User: The target is dCTP deaminase: MLNYTFCGGQWNGGTTVILNDKQIDKLAREGMIEPYTDHLVREEGGQKIISYGLSSFGYDLRIANEFYIFSNVCGSAVVDPKDFPEEAMVKRVVQPHEAIIIPPNTYVLGRSVEYMRIPEDVMTVCIGKSTYARCGIIVNVTPLEAGWEGHVTIEISNSTPLPAKVYAYEGILQVLFFKGERPAVTYADRKGKYQETIGVVFARV
The starting minibinder is: GDVEVEESVEFDEDGNPVEIEIVFRFRRTPEMKIRAAQILVERMLRVLAEYNLDPRDRNITVQEFDLDDGRSAFVLQIIRR

Folding the sequences together gives this model.
């Protein structure tokens, strides 16, 4: 299970302001987003894709090609949030622009292609793209806290009675960035559970 | 043209919020999406404070939907872990 927390510091600014593409571009080139694409990409190799890259007020992240999906190979595994059964999840790797199939009423864990380094004075909101949400595919990512760093762990739920496709190396969520006063204690200052995340992170208590 | 906001709260038997869902509906334009996102952040922070919720004890998600009437919606969910 995804177990995201953000730094316990309260956002201290009286007004938060969404960052536009020029401000995101500047921060991204300083290391906020790596790899960084300075425009929306809607097509690769002559084929339409679910878009990723910079938009006028946000940035669309890609899902990587490594996924973990529940498999009941033992026939009796139980999902317990107090003792997550990592052995019930099977790693699946697909080719870029190929789809992982999510069975009905289950989910996969994946990670962003992009490594994120959130400045200490920036708050984020992660929004599941309407392309997937319209299909009953729910993307679950808690806001990336100020000072947070890592590849984003992404829970993708298929809430339909049908198998669902998620396309590797294509857009999965949009990040919006907001600027305000630096919180008194940032995620990095507290040595958060997921700092400098490189791969998929399973739930931690 | 404004952002329509609809909030619902599900409580447990002790009166504590289990799920808070806030829907933000807006015309599908870049300007209105930006406006809706700013309102969403303000409302999320206010709701966390109003119910005295620690965001670290919650799963907070946002989904965007395209509606059939030319609008979009953000659905913010704050769900007890």
């Amino acid at each position: 299970m995804l177990n995201y927390t953000f730094c316990g510091g309260q956002w201290n600014g009286g007004t938060t302001v969404i960052l536009n593409d020029k401000q995101i571009d500047k921060l991204a080139r300083e290391g906020m987003i790596e790899p960084y694409t300075d425009h929306l990409v809607r097509e690769e190799g002559g084929q339409k894709i679910i878009s990723y890259g910079l938009s006028s007020f946000g940035y669309d992240l890609r899902i990587a090609n490594e996924f973990y999906i529940f498999s009941n190979v033992c026939g009796s595994a139980v999902v317990d949030p107090k003792d997550f059964p990592e052995e019930a999840m099977v790693k699946r790797v697909v080719q870029p622009h190929e789809a992982i199939i999510i069975p009905p009423n289950t989910y996969v864990l994946g990670r962003s292609v992009e490594y994120m380094r959130i400045p200490e004075d920036v708050m984020t909101v992660c929004i599941g793209k309407s392309t997937y949400a319209r299909c009953g595919i729910i993307v679950n990512v808690t806001p990336l806290e100020a000072g947070w760093e890592g590849h984003v762990t992404i829970e993708i739920s298929n809430s339909t009675p049908l198998p669902a496709k998620v396309y590797a190396y294509e857009g999965i969520l949009q990040v919006l960035f907001f600027k305000g006063e630096r919180p008194a204690v940032t995620y990095a200052d507290r040595k958060g559970k997921y700092q400098e995340t490189i791969g998929v992170v399973f739930a931690r208590v | 043209g404004d952002v329509e906001v609809e909030e619902s709260v599900e409580f447990d038997e002790d009166g504590n919020p289990v799920e808070i869902e806030i829907v933000f509906r807006f015309r599908r334009t870049p300007e209105m999406k930006i406006r809706a996102a700013q309102i969403l952040v303000e409302r999320m922070l206010r709701v966390l404070a109003e119910y005295n919720l620690d965001p670290r004890d919650r799963n907070i998600t946002v989904q965007e939907f395209d509606l059939d009437d030319g609008r979009s919606a953000f659905v913010l969910q704050i769900i007890r872990r």

Model: All structures and binding effects discussed here are computed predictions, not experimental measurements.

User: What does R56S+T61N do to the binder?

Model: Predicted affinity rises. On binder strand 3, Thr61 rests against target Asn140, and Asn61 adds a hydrogen bond to that contact. Loop residue Arg56 only grazes target Tyr4, while Ser56 has no lasting partner. The new bond may help, but the pose also shifts and neither replacement is tested alone. This becomes the parent sequence, the basis for further changes.

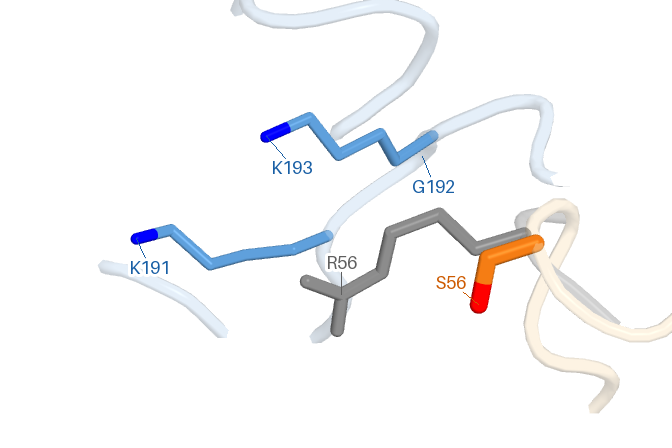
R56S near target Lys191, Gly192 and Lys193, with the old binder overlaid on the new pose, the old side chain gray, the new one orange and target residues blue. The close-ups each come from a single predicted structure, whose polar contacts are dashed; the discussion ignores those that don't recur across predictions.

User: What about Q63Y+R81I?

Model: It scores far below the parent sequence. Gln63 on strand 3 lies against target Gly128 and Ile138 and hydrogen-bonds to the Val139 backbone, whereas the binder's terminal Arg81 merely brushes target Tyr194. The variant cannot be placed reliably. A bulky ring may not fit where glutamine does, though the paired change leaves that uncertain.

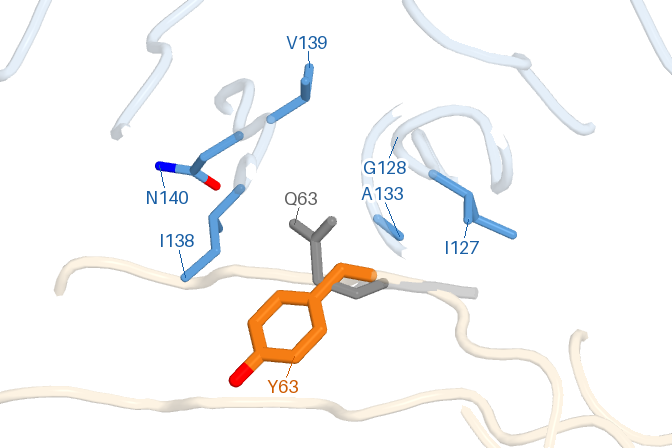
Q63Y beside target Gly128, Ile138 and Val139.

User: How does V62L fare?

Model: It is predicted to bind much worse. Val62 on strand 3 touches target Val125 and Ile127 and shares a backbone hydrogen bond with Gly128. Leucine keeps the latter two contacts but loses Val125, and the binder shifts. New links from binder Asn61 to the target Val139 backbone and from binder Asp66 to target Arg134 do not compensate. Valine's compact, strand-favoring shape seems to matter.

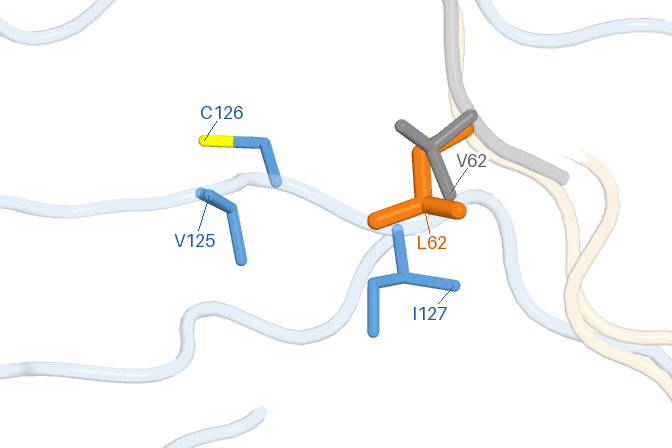
V62L beside target Val125, Cys126 and Ile127.

User: And A37E+E64V?

Model: The pair heavily underperforms in silico, with no dependable binding arrangement. Ala37 on helix 1 lightly touches target Ile18, Leu176 and Phe178, an oily setting for a charge. Glu64 on strand 3 bonds to target Gly128 through its backbone and also to Gln174, a polar role that valine's side chain cannot fill. Either replacement could be responsible.

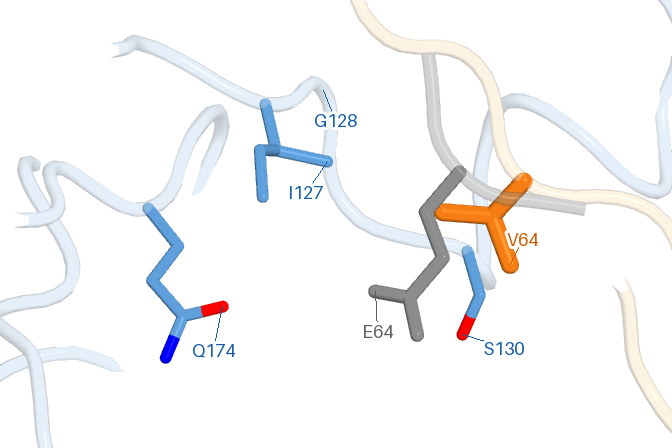
E64V with target Gly128, Ser130 and Gln174.

User: What happens with N61D?

Model: Predicted affinity falls sharply. Aspartate still touches target Asn140, but the hydrogen bond made by binder Asn61 disappears and the pose moves. The two side chains are nearly the same size, which suggests that this strand position tolerates negative charge poorly.

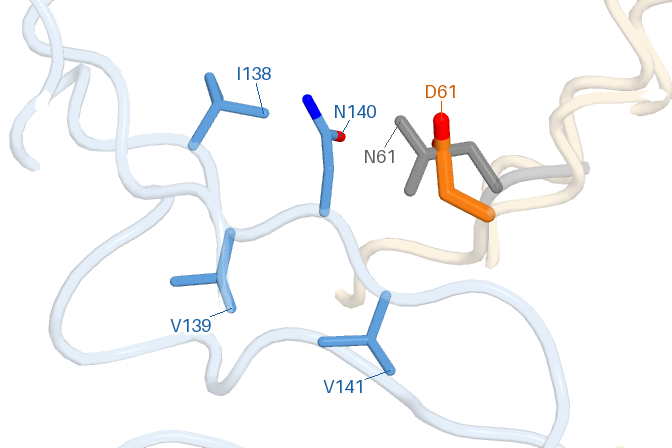
N61D near target Val139, Asn140 and Val141.

User: Suppose the step is Q63N+F65N.

Model: That variant is far inferior by the score. In the parent sequence, Gln63 reaches the backbone of target Val139, and Phe65 covers target Ala133. With both changed, no convincing complex emerges. Shortening one side chain and removing the other's hydrophobic ring may each weaken strand 3's hold.

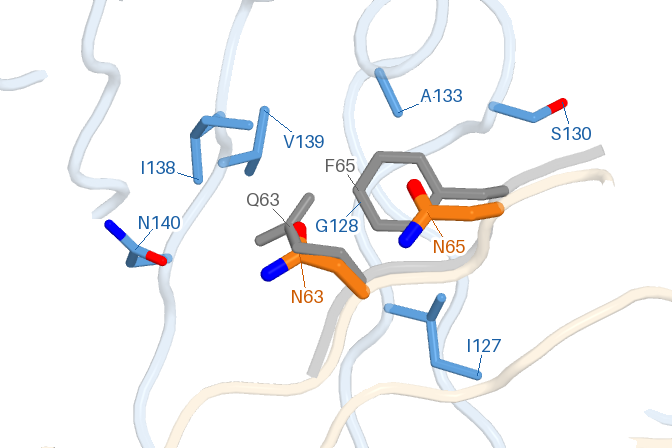
Q63N+F65N with target Ala133, Ile138 and Val139.

User: What comes of E42N+V62W?

Model: It scores well below the parent sequence, and its placement is uncertain. Glu42 on helix 1 scarcely meets target Gly13, while binder Val62 nestles against target Val125 and Ile127 beside the backbone pairing. Crowding by tryptophan is the likelier cause, consistent with the leucine result, but this step does not isolate it.

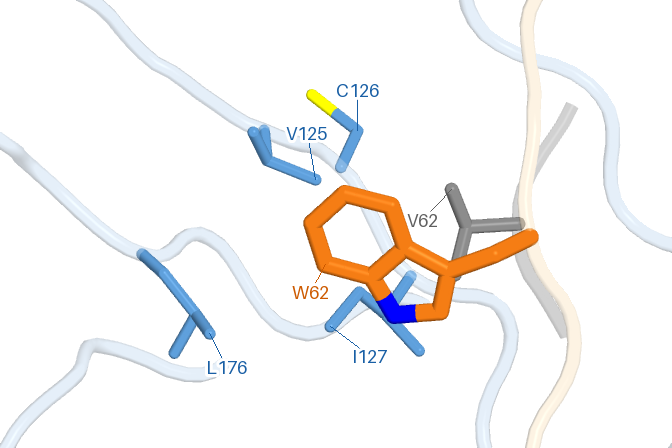
V62W, overlaid on the earlier design's pose, near target Val125, Ile127 and Leu176.

User: How about V41F?

Model: It outperforms the parent sequence in silico. Val41 on helix 1 contacts target Met123 and Phe178. Phenylalanine keeps both and also reaches Phe6, Thr16 and Val125, apparently filling a largely hydrophobic hollow that valine only partly occupies. Burying more nonpolar surface generally favors association. Phe41 joins the parent sequence.

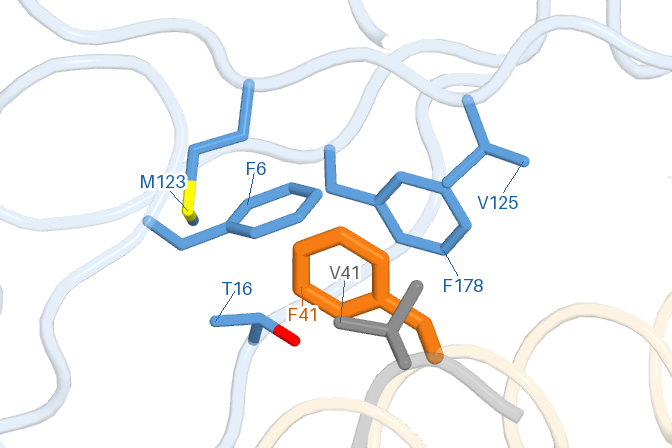
V41F among target Phe6, Thr16, Met123, Val125 and Phe178.

User: What does A37L do on that helix?

Model: Predicted affinity drops steeply. Binder Ala37 sits just within reach of target Ile18, Leu176 and Phe178, and with leucine there is no trustworthy pose. Leucine suits those neighbors chemically, so lack of room is the probable problem. That would also fit the earlier variant with glutamate here.

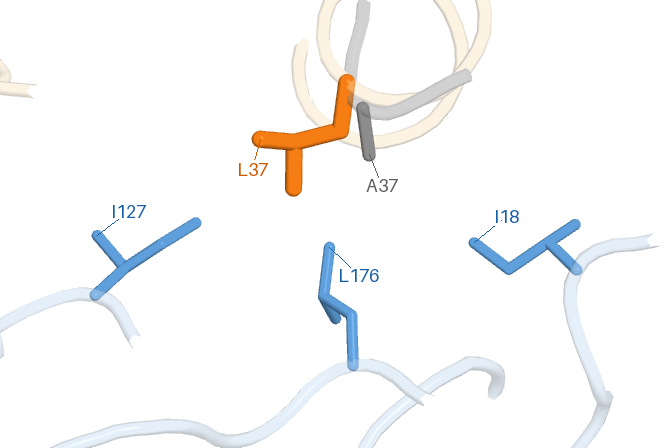
A37L near target Ile18, Ile127 and Leu176.

User: And D66L?

Model: It is predicted to bind worse. Asp66 on strand 3 only skims target Ser130, and leucine makes fuller contact. Elsewhere, binder Gln38 gains a hydrogen bond to target Thr16, but binder Glu64 loses its bond to target Gln174. That loss, or a greasy group in polar surroundings, may outweigh the added packing.

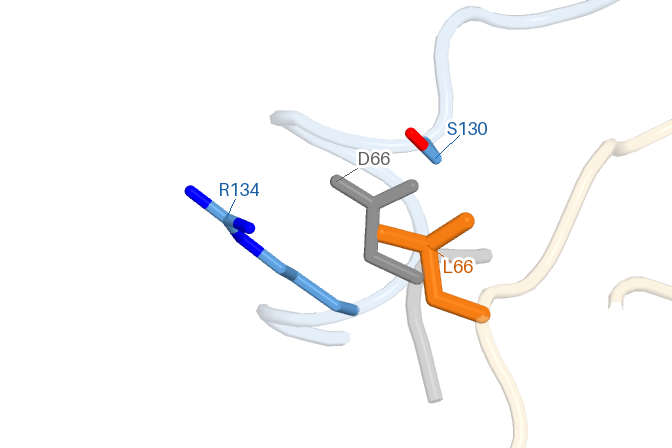
D66L beside target Ser130 and Arg134.

User: What is the result of L45W+V62R?

Model: By the score, it is greatly inferior. Leu45 on helix 1 normally leans on target Tyr4 and Phe6, and binder Val62 on target Val125 and Ile127, but the variant has no reliable docking position. Arginine brings length and charge to a small nonpolar site, and tryptophan may crowd its own neighbors. Their effects cannot be separated.

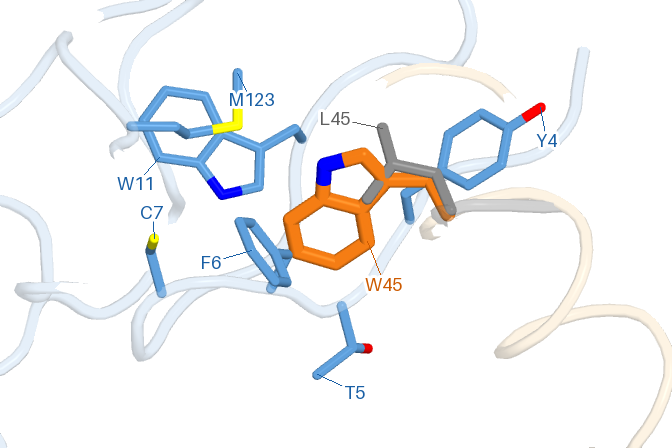
L45W, overlaid on the earlier design's pose, near target Tyr4, Phe6 and Trp11.

User: How does K33F compare?

Model: It scores below the parent sequence. Lys33 on helix 1 lies along target Phe57 and hydrogen-bonds to Gln174. Phenylalanine trades both for contact with target Leu176, and binder Glu64 also loses its bond to Gln174. Lysine plausibly supports a small polar network that a ring cannot maintain.

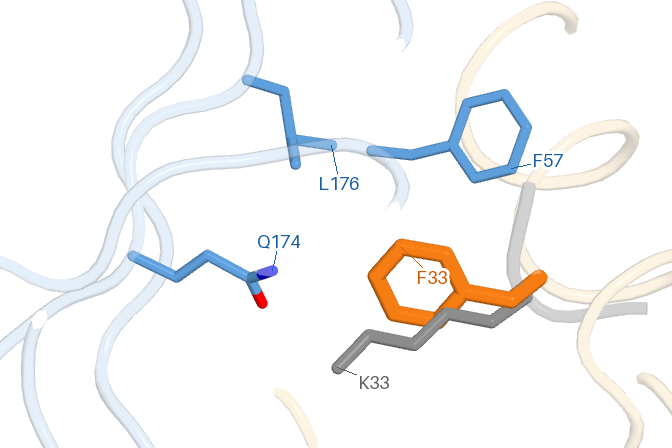
K33F with target Phe57, Gln174 and Leu176.

User: What about K33Q+N61E?

Model: Modelled binding is much worse. The pair alters two hydrogen-bonding residues, binder Lys33 at target Gln174 and binder Asn61 at target Asn140, and leaves the complex poorly defined. Negative charge at position 61 echoes N61D, although removing lysine's positive charge could also contribute.

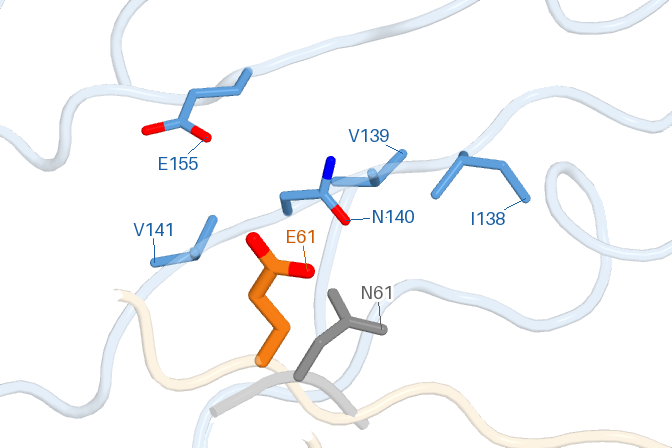
N61E near target Asn140 and Glu155.

User: Where does L40T+F65W land?

Model: It scores far below the parent sequence. On helix 1, threonine gives up Leu40's faint contact with target Val125, while Trp65 meets target Ala133 as Phe65 does. The binder shifts: its Gln38 gains target Phe178, but its Met44 and Pro55 leave target Phe6, and its Glu64 no longer bonds to target Gln174. Either replacement might drive this wider disturbance.

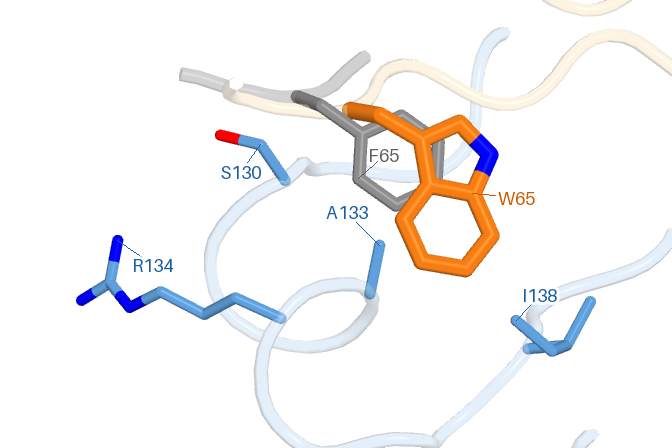
F65W beside target Ala133, Arg134 and Ile138.

User: And E42P+L48F?

Model: Predicted affinity is essentially unchanged. On helix 1, Pro42 touches target Gly13 where Glu42 has no consistent partner, and Phe48 takes over Leu48's contact with target Phe6. Binder Pro55 and Ile60 also gain target Cys7 and Phe6, respectively. Proline's tendency to strain a helix may offset these additions. The parent sequence stays as it is.

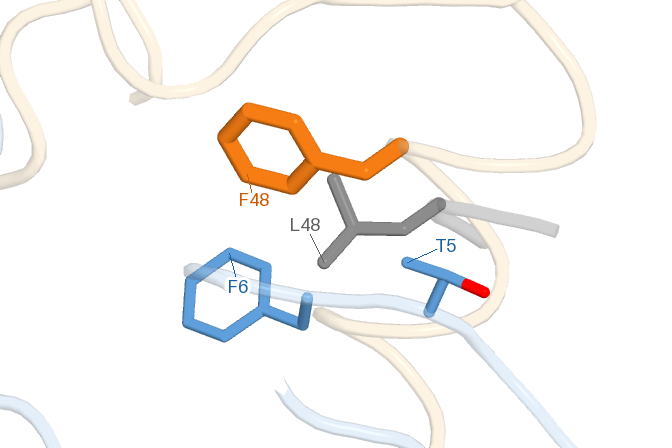
L48F next to target Thr5 and Phe6.

User: What does E64S do?

Model: It underperforms in silico by a wide margin. Binder Glu64 makes backbone hydrogen bonds with target Gly128 and Ser130 and also bonds to Gln174. Serine retains only glancing contacts, and binder Met44 and Leu45 lose target Phe6 and Tyr4, respectively. A new bond from binder Gln38 to target Thr16 is not enough. Glutamate's long side chain appears to help seat the strand's backbone.

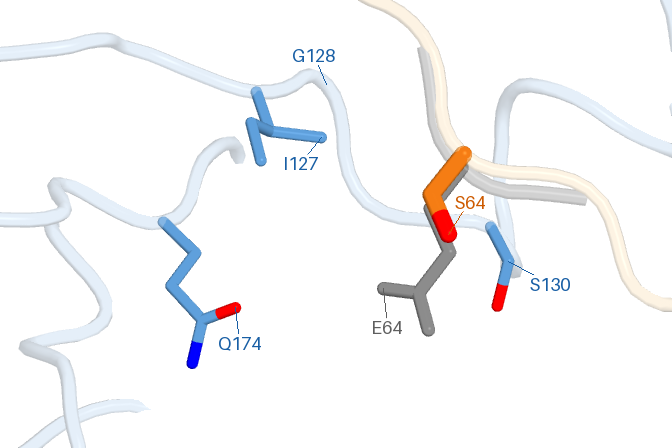
E64S with target Gly128, Ser130 and Gln174.

User: How does N61L+Q63N turn out?

Model: Predicted affinity falls a long way. Leu61 touches target Asn140 without asparagine's hydrogen bond, and Asn63 keeps glutamine's bond to the target Val139 backbone. Binder Glu64 loses its link to target Gln174. Reaching the same partner with a shorter side chain may tug the strand out of place, but leucine could also be at fault.

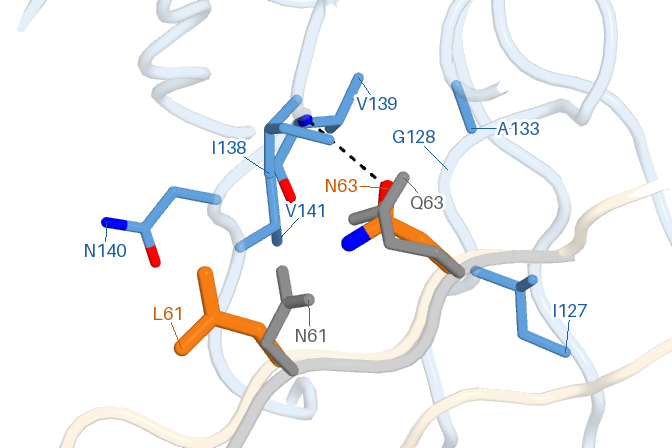
N61L+Q63N near target Gly128, Val139 and Asn140.

User: What about I34G+N61V?

Model: It is superior by the score and becomes the parent sequence. Ile34 on helix 1 rests on target Phe57, whereas glycine only brushes Phe57 and Ile18. Val61 gives up the hydrogen bond to target Asn140 and hardly touches it. These contacts do not explain the gain. Valine's preference for strands might help, but neither replacement can be credited alone.

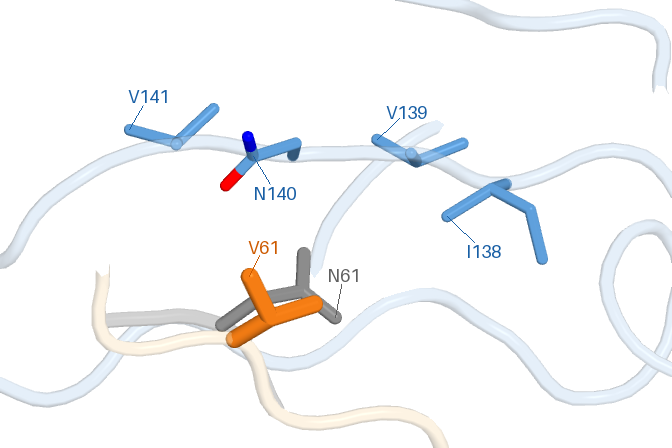
N61V near target Val139, Asn140 and Val141.

User: Which design is best overall?

Model: The one carrying I34G+V41F+R56S+T61V relative to the start, which it far outperforms in silico, with a confidently predicted interface. Its sequence is: GDVEVEESVEFDEDGNPVEIEIVFRFRRTPEMKGRAAQILFERMLRVLAEYNLDPSDRNIVVQEFDLDDGRSAFVLQIIRR

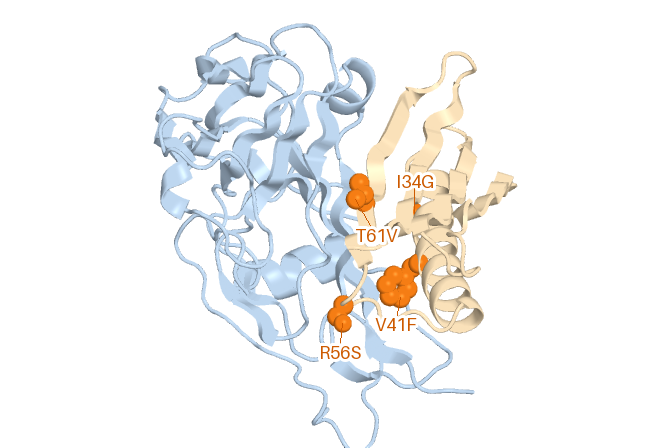
The whole final complex, with the target pale blue, the binder pale orange and side chains that differ from the start as orange spheres.

User: What does this target want from a binder?

Model: The predictions favor a strand whose backbone pairs with target Gly128 and Ser130. Along it, they prefer compact Val62 against target Ile127 and long, polar Glu64 reaching target Gln174. Gln63 at target Val139 and Phe65 on target Ala133 also look worth keeping, though that evidence comes from paired replacements. Aspartate is preferred to leucine at binder position 66. Position 61 accepts valine and need not form a hydrogen bond.

On the binder's helix, they favor aromatic Phe41 in the hydrophobic patch around target Met123 and Phe178, a small Ala37, and Lys33 bonding to target Gln174. Binder Met44, Leu45 and the loop's Pro55 supply nonpolar cover for target Phe6.

They disfavor larger side chains at binder positions 37 and 62, negative charge at 61, a short side chain at 64 and a nonpolar ring at 33. Added bulk appears useful only where there is room for it without disturbing the strand pairing or the bonds to target Gln174.